Designing a minibinder against a Vgr related protein

The target is a Vgr related protein from Pseudomonadota.

Target sequence: MRETDAPCPPGGERPLTAGECALVAEVFGGAVDPLPVRIRRRRWFPLQPTATVMAPMGHIHFAPGNPLYREDFSQAALPLQGLFVHEMVHVWQAQVRGRWWLPLMRHPFCRYAYAFRPGRPFTRYGIEQQAEIVRHAFMAKRGHPSPGAPPPELLQAILPFRQFPQFAPAQQAQ

Starting binder: NKIKEMLEFAKEMAKEFEKEFGEEKYKAAEKFVKKKLKSFNGKLLDLYEKLTKKYKGDYIFFFFLFLFF

The two are predicted to dock like this:
């Protein structure tokens, strides 16, 4: 039995896969350290809803029965890759601000929707808005622009990540 | 049942926070969360104070952090 090929059991955890690390490098460049990151098939806190995904302290948490869990998000359907990218923004926020920053700073009125404003730096958008901006830019690069989102070149221009070439992960592994 | 699990988790997280940052920052975090509760809804601050008295625990602010998540 190959250890890295074994499914992560409910209740367990795993590091990012090689494909997931490549996706992180494509989106975040070197801004995120993928090595300490864990995908955990256990709730972060007891009342985490079964279908909710959270990355509050530098790791991504799925309830054990969450149907959105995948063994390798780099091979998942594009919307699930988008979900993974969104949660990795929260991992980035935790890595740059500290692992307690999100638990202390997040609140029930955090907005996901954003109004793009020329000249507003990325860091002036809200916690969830930042994650959505990055997800929208990623989805657009994959040929699936999000309805109502700004042109992807405008989003790319404000990202605080080193400009990453469009690696060919879809042409990958050849 | 789930409430007891939430309170035990809040207690564990509070211990972890205080171990990592010390008493001064713990008290600052508690003060910060109480301000957030008051700014959202004074009734949330009242509930916080009731629970803190009932469970005699300065860790109760972590319970409210999880409810906001």

Every structure and outcome here comes from computation, with nothing measured in a lab.

What do p.Met13Val and p.Glu20Tyr do to the starting binder, our first baseline? Met13 rests against target Met57 and Trp100, while Glu20 forms a salt bridge with target Arg99 and a hydrogen bond with Trp100.

Prediction: Affinity decreases sharply, and no reliable complex emerges. Valine's shorter reach or the lost charge could be responsible.

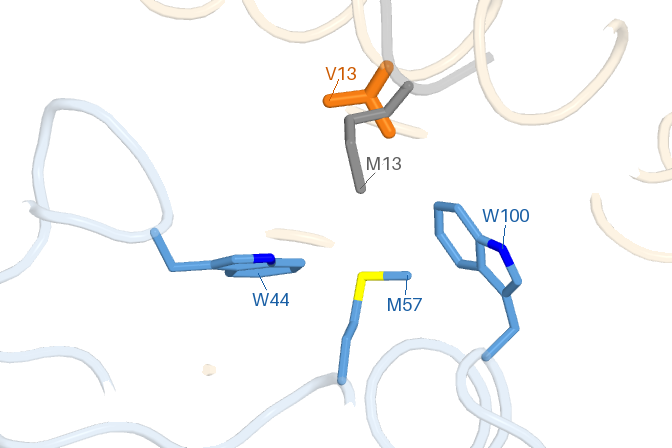
The p.Met13Val swap near target Trp44, Met57 and Trp100, with the old side chain gray, the new one orange and target residues blue. Dashes in these pictures mark polar contacts in a single prediction; only those that persist from model to model count as bonds in the text.

What about p.Phe66Gln with p.Phe69Gln? Phe66 touches target Trp44 and Phe45. Phe69 nestles among target Trp44, Met54, Pro56, Leu102, Pro103 and Arg106, hydrogen bonding to Arg106 through backbone.

Prediction: Affinity is essentially unchanged, and the baseline stays. Gln66 keeps Phe45, while Gln69 meets Trp44, Phe45 and Met54 and bonds to Pro103's backbone, perhaps offsetting the lost rings.

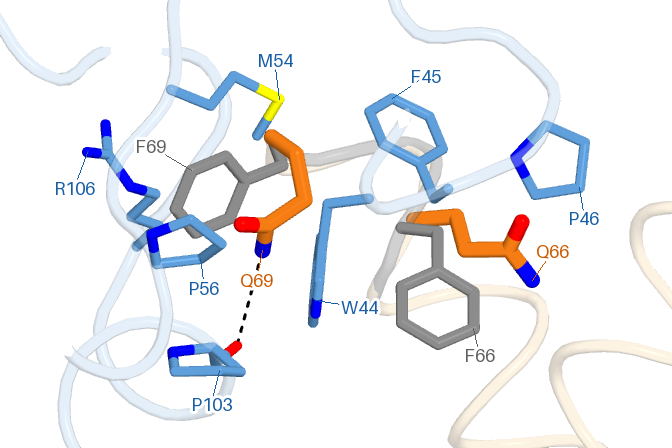
The p.Phe66Gln and p.Phe69Gln swaps near target Trp44, Phe45 and Pro103.

How does p.Met6Leu fare with p.Phe69Thr? Met6 covers target Phe45, Pro46 and Leu47, and Phe69 occupies the pocket just described.

Prediction: This variant comes out behind. Leu6 loses Phe45, and Thr69 retains only Met54 and Arg106, so shorter side chains probably leave hydrophobic surface uncovered.

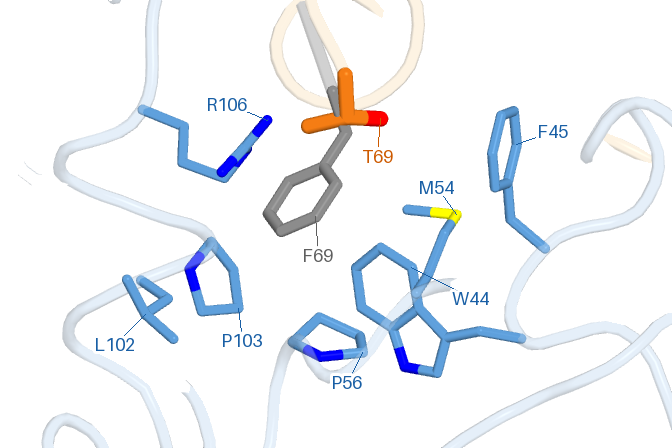
The p.Phe69Thr swap near target Met54, Pro56 and Arg106.

What follows from p.Glu20Val and p.Lys36Ile? Glu20 pairs with target Arg99, and Lys36 hydrogen bonds to the backbone of target Leu104 and Arg106.

Prediction: A much weaker binder is expected, with no dependable placement. Neither new side chain can hydrogen bond, a plausible cause.

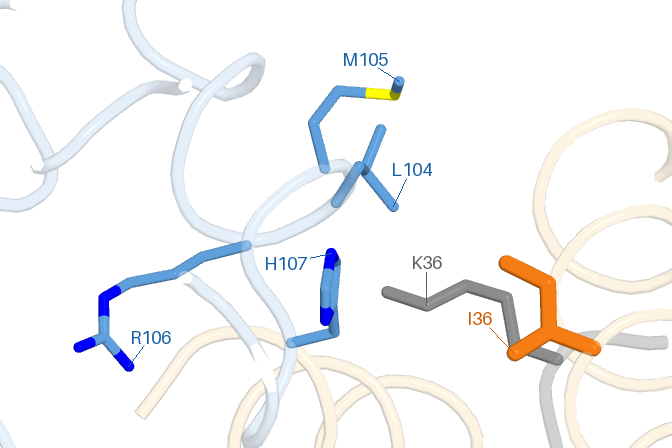
The p.Lys36Ile swap, overlaid on the baseline pose, near target Leu104 and Arg106.

What happens with p.Glu20Arg, p.Phe32Leu and p.Phe62Met? Glu20 engages target Arg99, Phe32 leans on target Leu104 and Met105, and Phe62 touches target Trp100.

Prediction: The swaps are expected to hurt badly, leaving the pose uncertain. Arg20 may repel Arg99, though the missing rings could also matter.

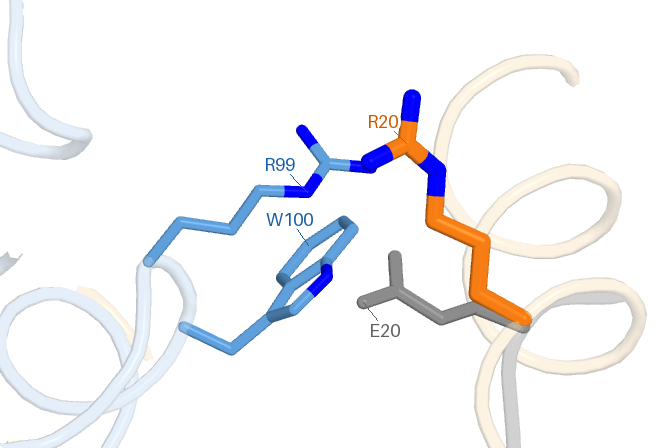
The p.Glu20Arg swap, overlaid on the baseline pose, near target Arg99 and Trp100.

Where do p.Phe21Asn and p.Lys36Arg lead? Phe21 lies against target Trp100, and Lys36 bonds to the backbone of target Leu104 and Arg106.

Prediction: Affinity increases, and both swaps enter the baseline. The binder shifts, and Asn21 only grazes Trp100. Arg36 bonds to the backbone of Leu104 and Met105 and lies against Met105 and His107. Arginine's broad tip may suit those carbonyls, but its effect isn't isolated.

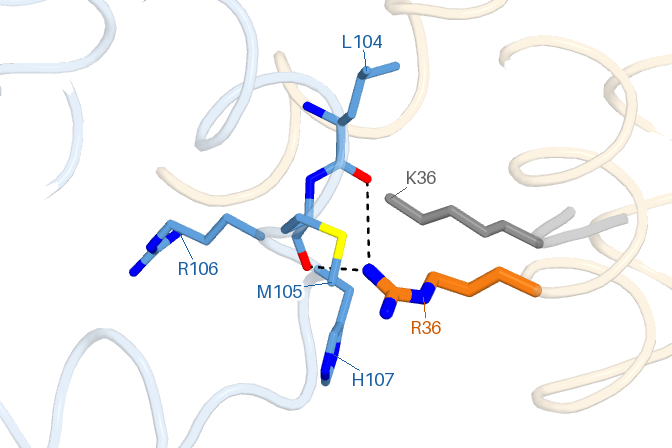
The p.Lys36Arg swap near target Leu104, Met105, Arg106 and His107.

What comes of p.Met6Leu with p.Glu20Pro? Met6 spans target Phe45, Pro46 and Leu47, while Glu20 bonds with target Arg99 and Trp100.

Prediction: This variant falls far behind and finds no trustworthy pose. Leu6 allowed a pose earlier, so suspicion falls on proline, which removes the charge and tends to disrupt helices.

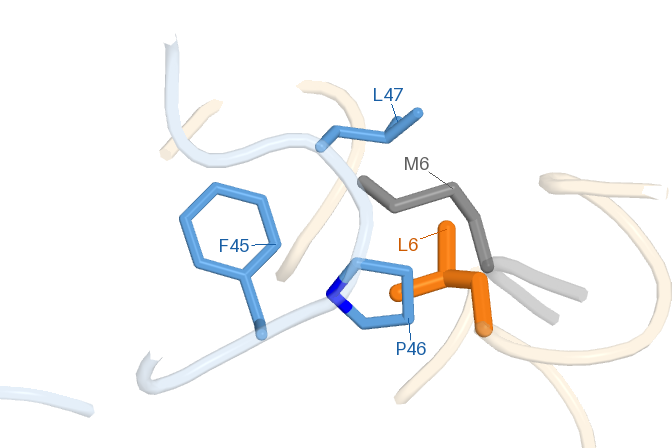
The p.Met6Leu swap near target Phe45, Pro46 and Leu47.

How about p.Glu16Tyr and p.Asn21Trp? Glu16 also forms a salt bridge with target Arg99 and touches target Trp100, which Asn21 just brushes.

Prediction: Affinity decreases steeply, without a credible complex. The salt bridge can no longer form, and the bulky rings may crowd Trp100.

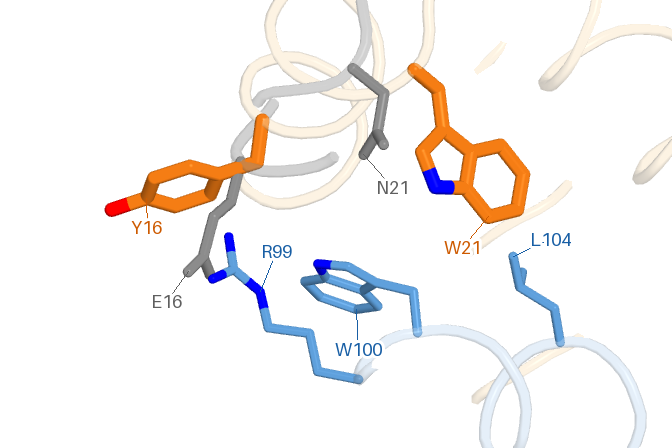
The p.Glu16Tyr and p.Asn21Trp swaps near target Arg99, Trp100 and Leu104.

What is the effect of p.Phe9Tyr and p.Phe17Glu? Phe9 sits against target Trp44, Phe45 and Pro46, and Phe17 against target Trp100 and Leu104.

Prediction: The pair is expected to hurt severely, and placement becomes unreliable. Putting a charge against hydrophobic surface seems the likelier problem, though Tyr9's hydroxyl may contribute.

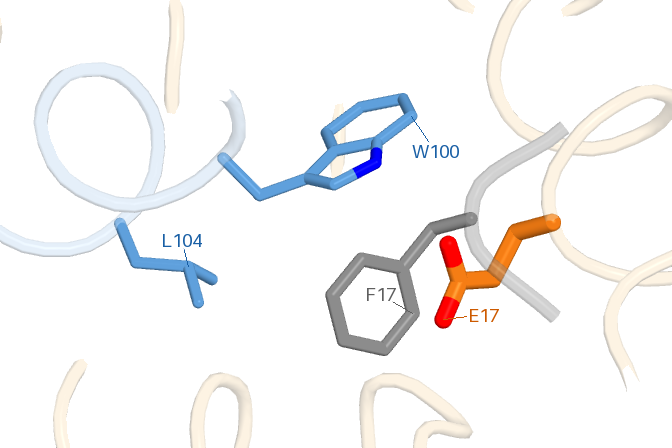
The p.Phe17Glu swap, overlaid on the baseline pose, near target Trp100 and Leu104.

And p.Phe17Lys with p.Phe69Ile? Phe17 contacts target Trp100 and Leu104, while Phe69, in the shifted pose, touches target Phe45 and Leu47.

Prediction: Again a far weaker binder is expected, with no settled pose. Position 17 may dislike either charge, although both tests included another swap.

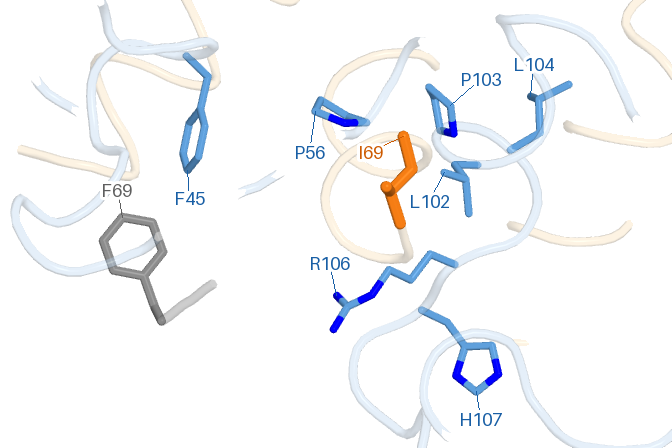
The p.Phe69Ile swap, overlaid on the baseline pose, near target Phe45, Pro56 and Leu102.

What do p.Lys56Gly and p.Phe69Tyr bring? Lys56 sits in a binder loop without lasting target contact, and Phe69 touches target Phe45 and Leu47.

Prediction: This variant comes out ahead and becomes the baseline. The pose moves again, and Tyr69 fills the pocket Phe69 originally held, restoring the backbone bond to Arg106. That fit may explain the gain, though Gly56, still away from the target, could ease the loop's turn.

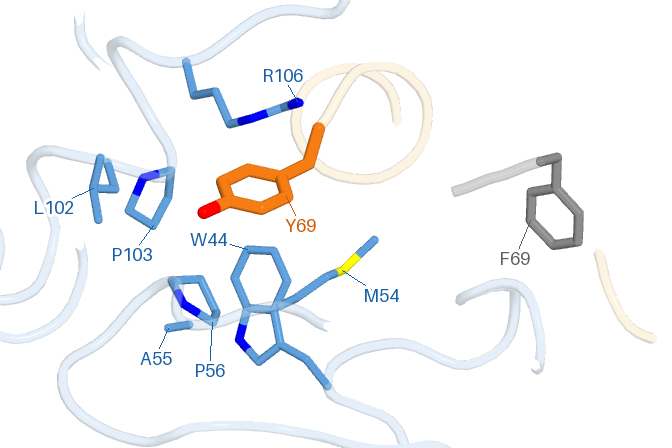
The p.Phe69Tyr swap near target Trp44, Met54, Pro56 and Arg106, with the old binder overlaid on the new pose.

How do p.Lys2Ile and p.Phe68Lys compare? Lys2 touches target Leu47, and Phe68 rests on target Pro108.

Prediction: Affinity decreases. Ile2 adds Pro46, while Lys68 makes a backbone bond to Arg106 but leaves Pro108. Binder Phe62 and Leu65 also lose contacts. Pro108 may prefer a nonpolar neighbor.

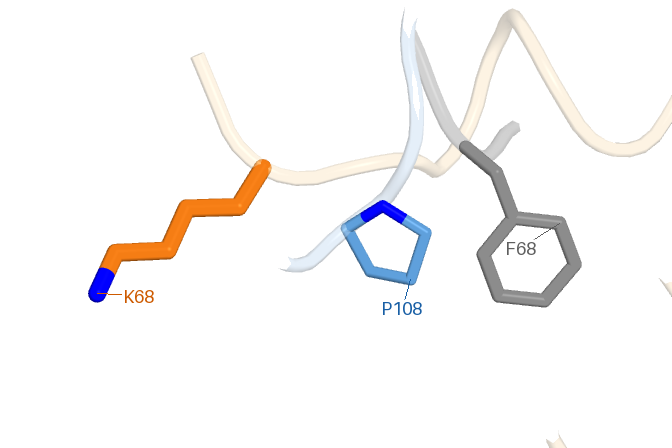
The p.Phe68Lys swap near target Pro108, with the old binder overlaid on the new pose.

What about p.Tyr26Phe, p.Glu30Arg and p.Phe68Met? Tyr26 and Glu30, in the binder's second helix, have no consistent target contact, while Phe68 meets target Pro108.

Prediction: The trio is expected to help and joins the baseline. Met68 keeps Pro108, binder Glu20 now also nestles against Trp100, and Phe26 and Arg30 stay off the interface. These small contact changes don't clearly explain the gain.

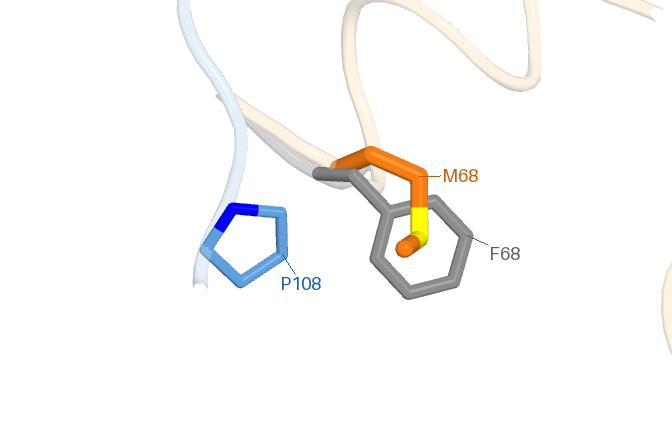
The p.Phe68Met swap near target Pro108.

What results from p.Asn21Thr and p.Arg36Tyr? Asn21 skims target Trp100, and Arg36 bonds to the backbone of target Leu104 and Met105.

Prediction: This variant lands well behind. Thr21 has no regular partner, and Tyr36 bonds to His107 instead. Binder Phe32 loses Met105, and Phe40 loses His107. Giving up the backbone bonds probably loosens this helix's grip.

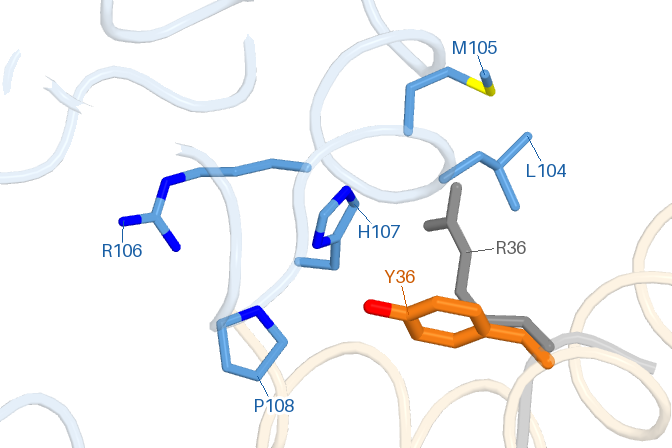
The p.Arg36Tyr swap near target Leu104, Met105 and His107.

How do p.Glu16Lys, p.Ala29Glu and p.Phe66Arg play out? Glu16 pairs with target Arg99, Ala29 grazes target Leu104, and Phe66 contacts target Trp44 and Phe45.

Prediction: Affinity decreases greatly. Lys16 keeps Trp100 but loses the salt bridge, and Glu29 presses a charge against Leu104. Arg66 leaves the aromatic pair, and binder Tyr69 loses part of its pocket. Any of these charges could be at fault.

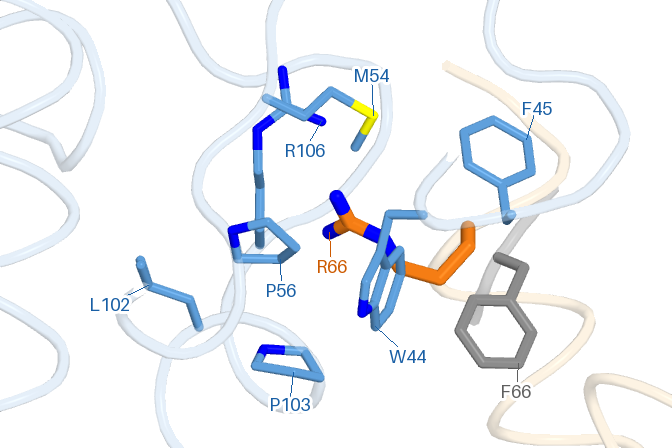
The p.Phe66Arg swap near target Trp44, Phe45 and Arg106.

What happens with p.Met6Ile, p.Glu20Gln and p.Leu65Phe? Met6 covers target Phe45, Pro46 and Leu47, Glu20 engages target Arg99 and Trp100, and Leu65 touches target Pro103 and Leu104.

Prediction: A much weaker binder is expected, with no convincing pose. Glutamine keeps glutamate's shape but not its charge, which may be decisive, though Ile6 or the larger Phe65 could also fit poorly.

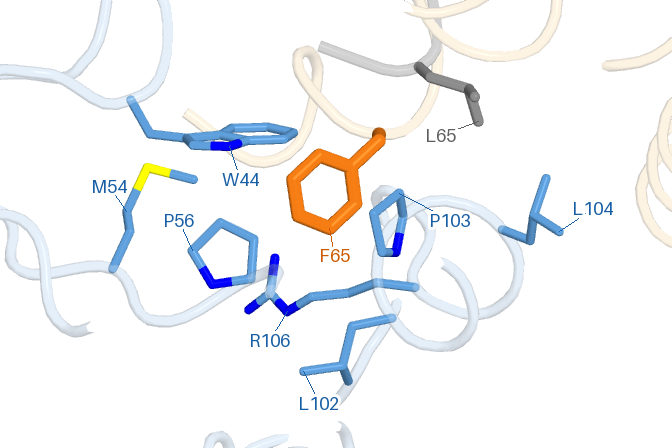
The p.Leu65Phe swap near target Pro103 and Leu104.

The best design carries p.Phe21Asn, p.Tyr26Phe, p.Glu30Arg, p.Lys36Arg, p.Lys56Gly, p.Phe68Met and p.Phe69Tyr. It comes out far ahead of the start in the prediction, with a confidently modelled interface.

Final binder: NKIKEMLEFAKEMAKEFEKENGEEKFKAARKFVKKRLKSFNGKLLDLYEKLTKKYGGDYIFFFFLFLMY

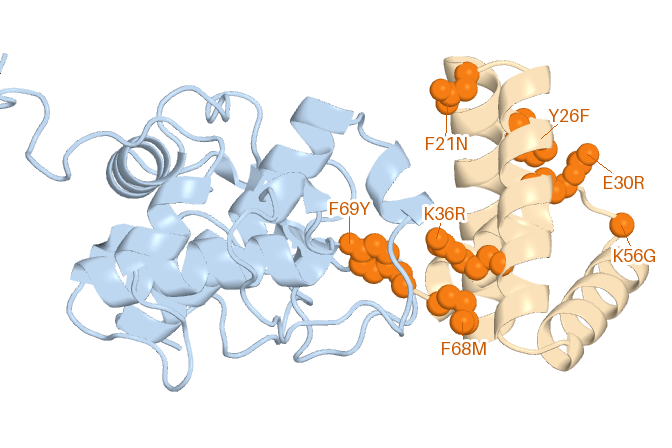
The final complex, with the target pale blue, the binder pale orange and side chains that differ from the start as orange spheres.

What does this target want? The predictions favor broad hydrophobic coverage with a few polar anchors. Binder Met6 and Phe9 cover the target loop around Phe45, while Met13, Phe17 and Phe62 surround target Trp100. Binder Phe32, Phe40, Leu65 and Met68 line the target's stretch from Pro103 to Phe109. Tyrosine at binder position 69 suits the pocket by target Met54 and Pro56, although a variant with glutamine at both 66 and 69 holds level.

For anchors, the predictions favor binder glutamates at 16 and 20 facing target Arg99, and arginine at 36 reaching the target backbone. Every variant replacing either glutamate is predicted to be far weaker. They also disfavor charges at binder positions 17 and 68, and isoleucine or tyrosine at 36. Since swaps always came in groups, these preferences remain inferences.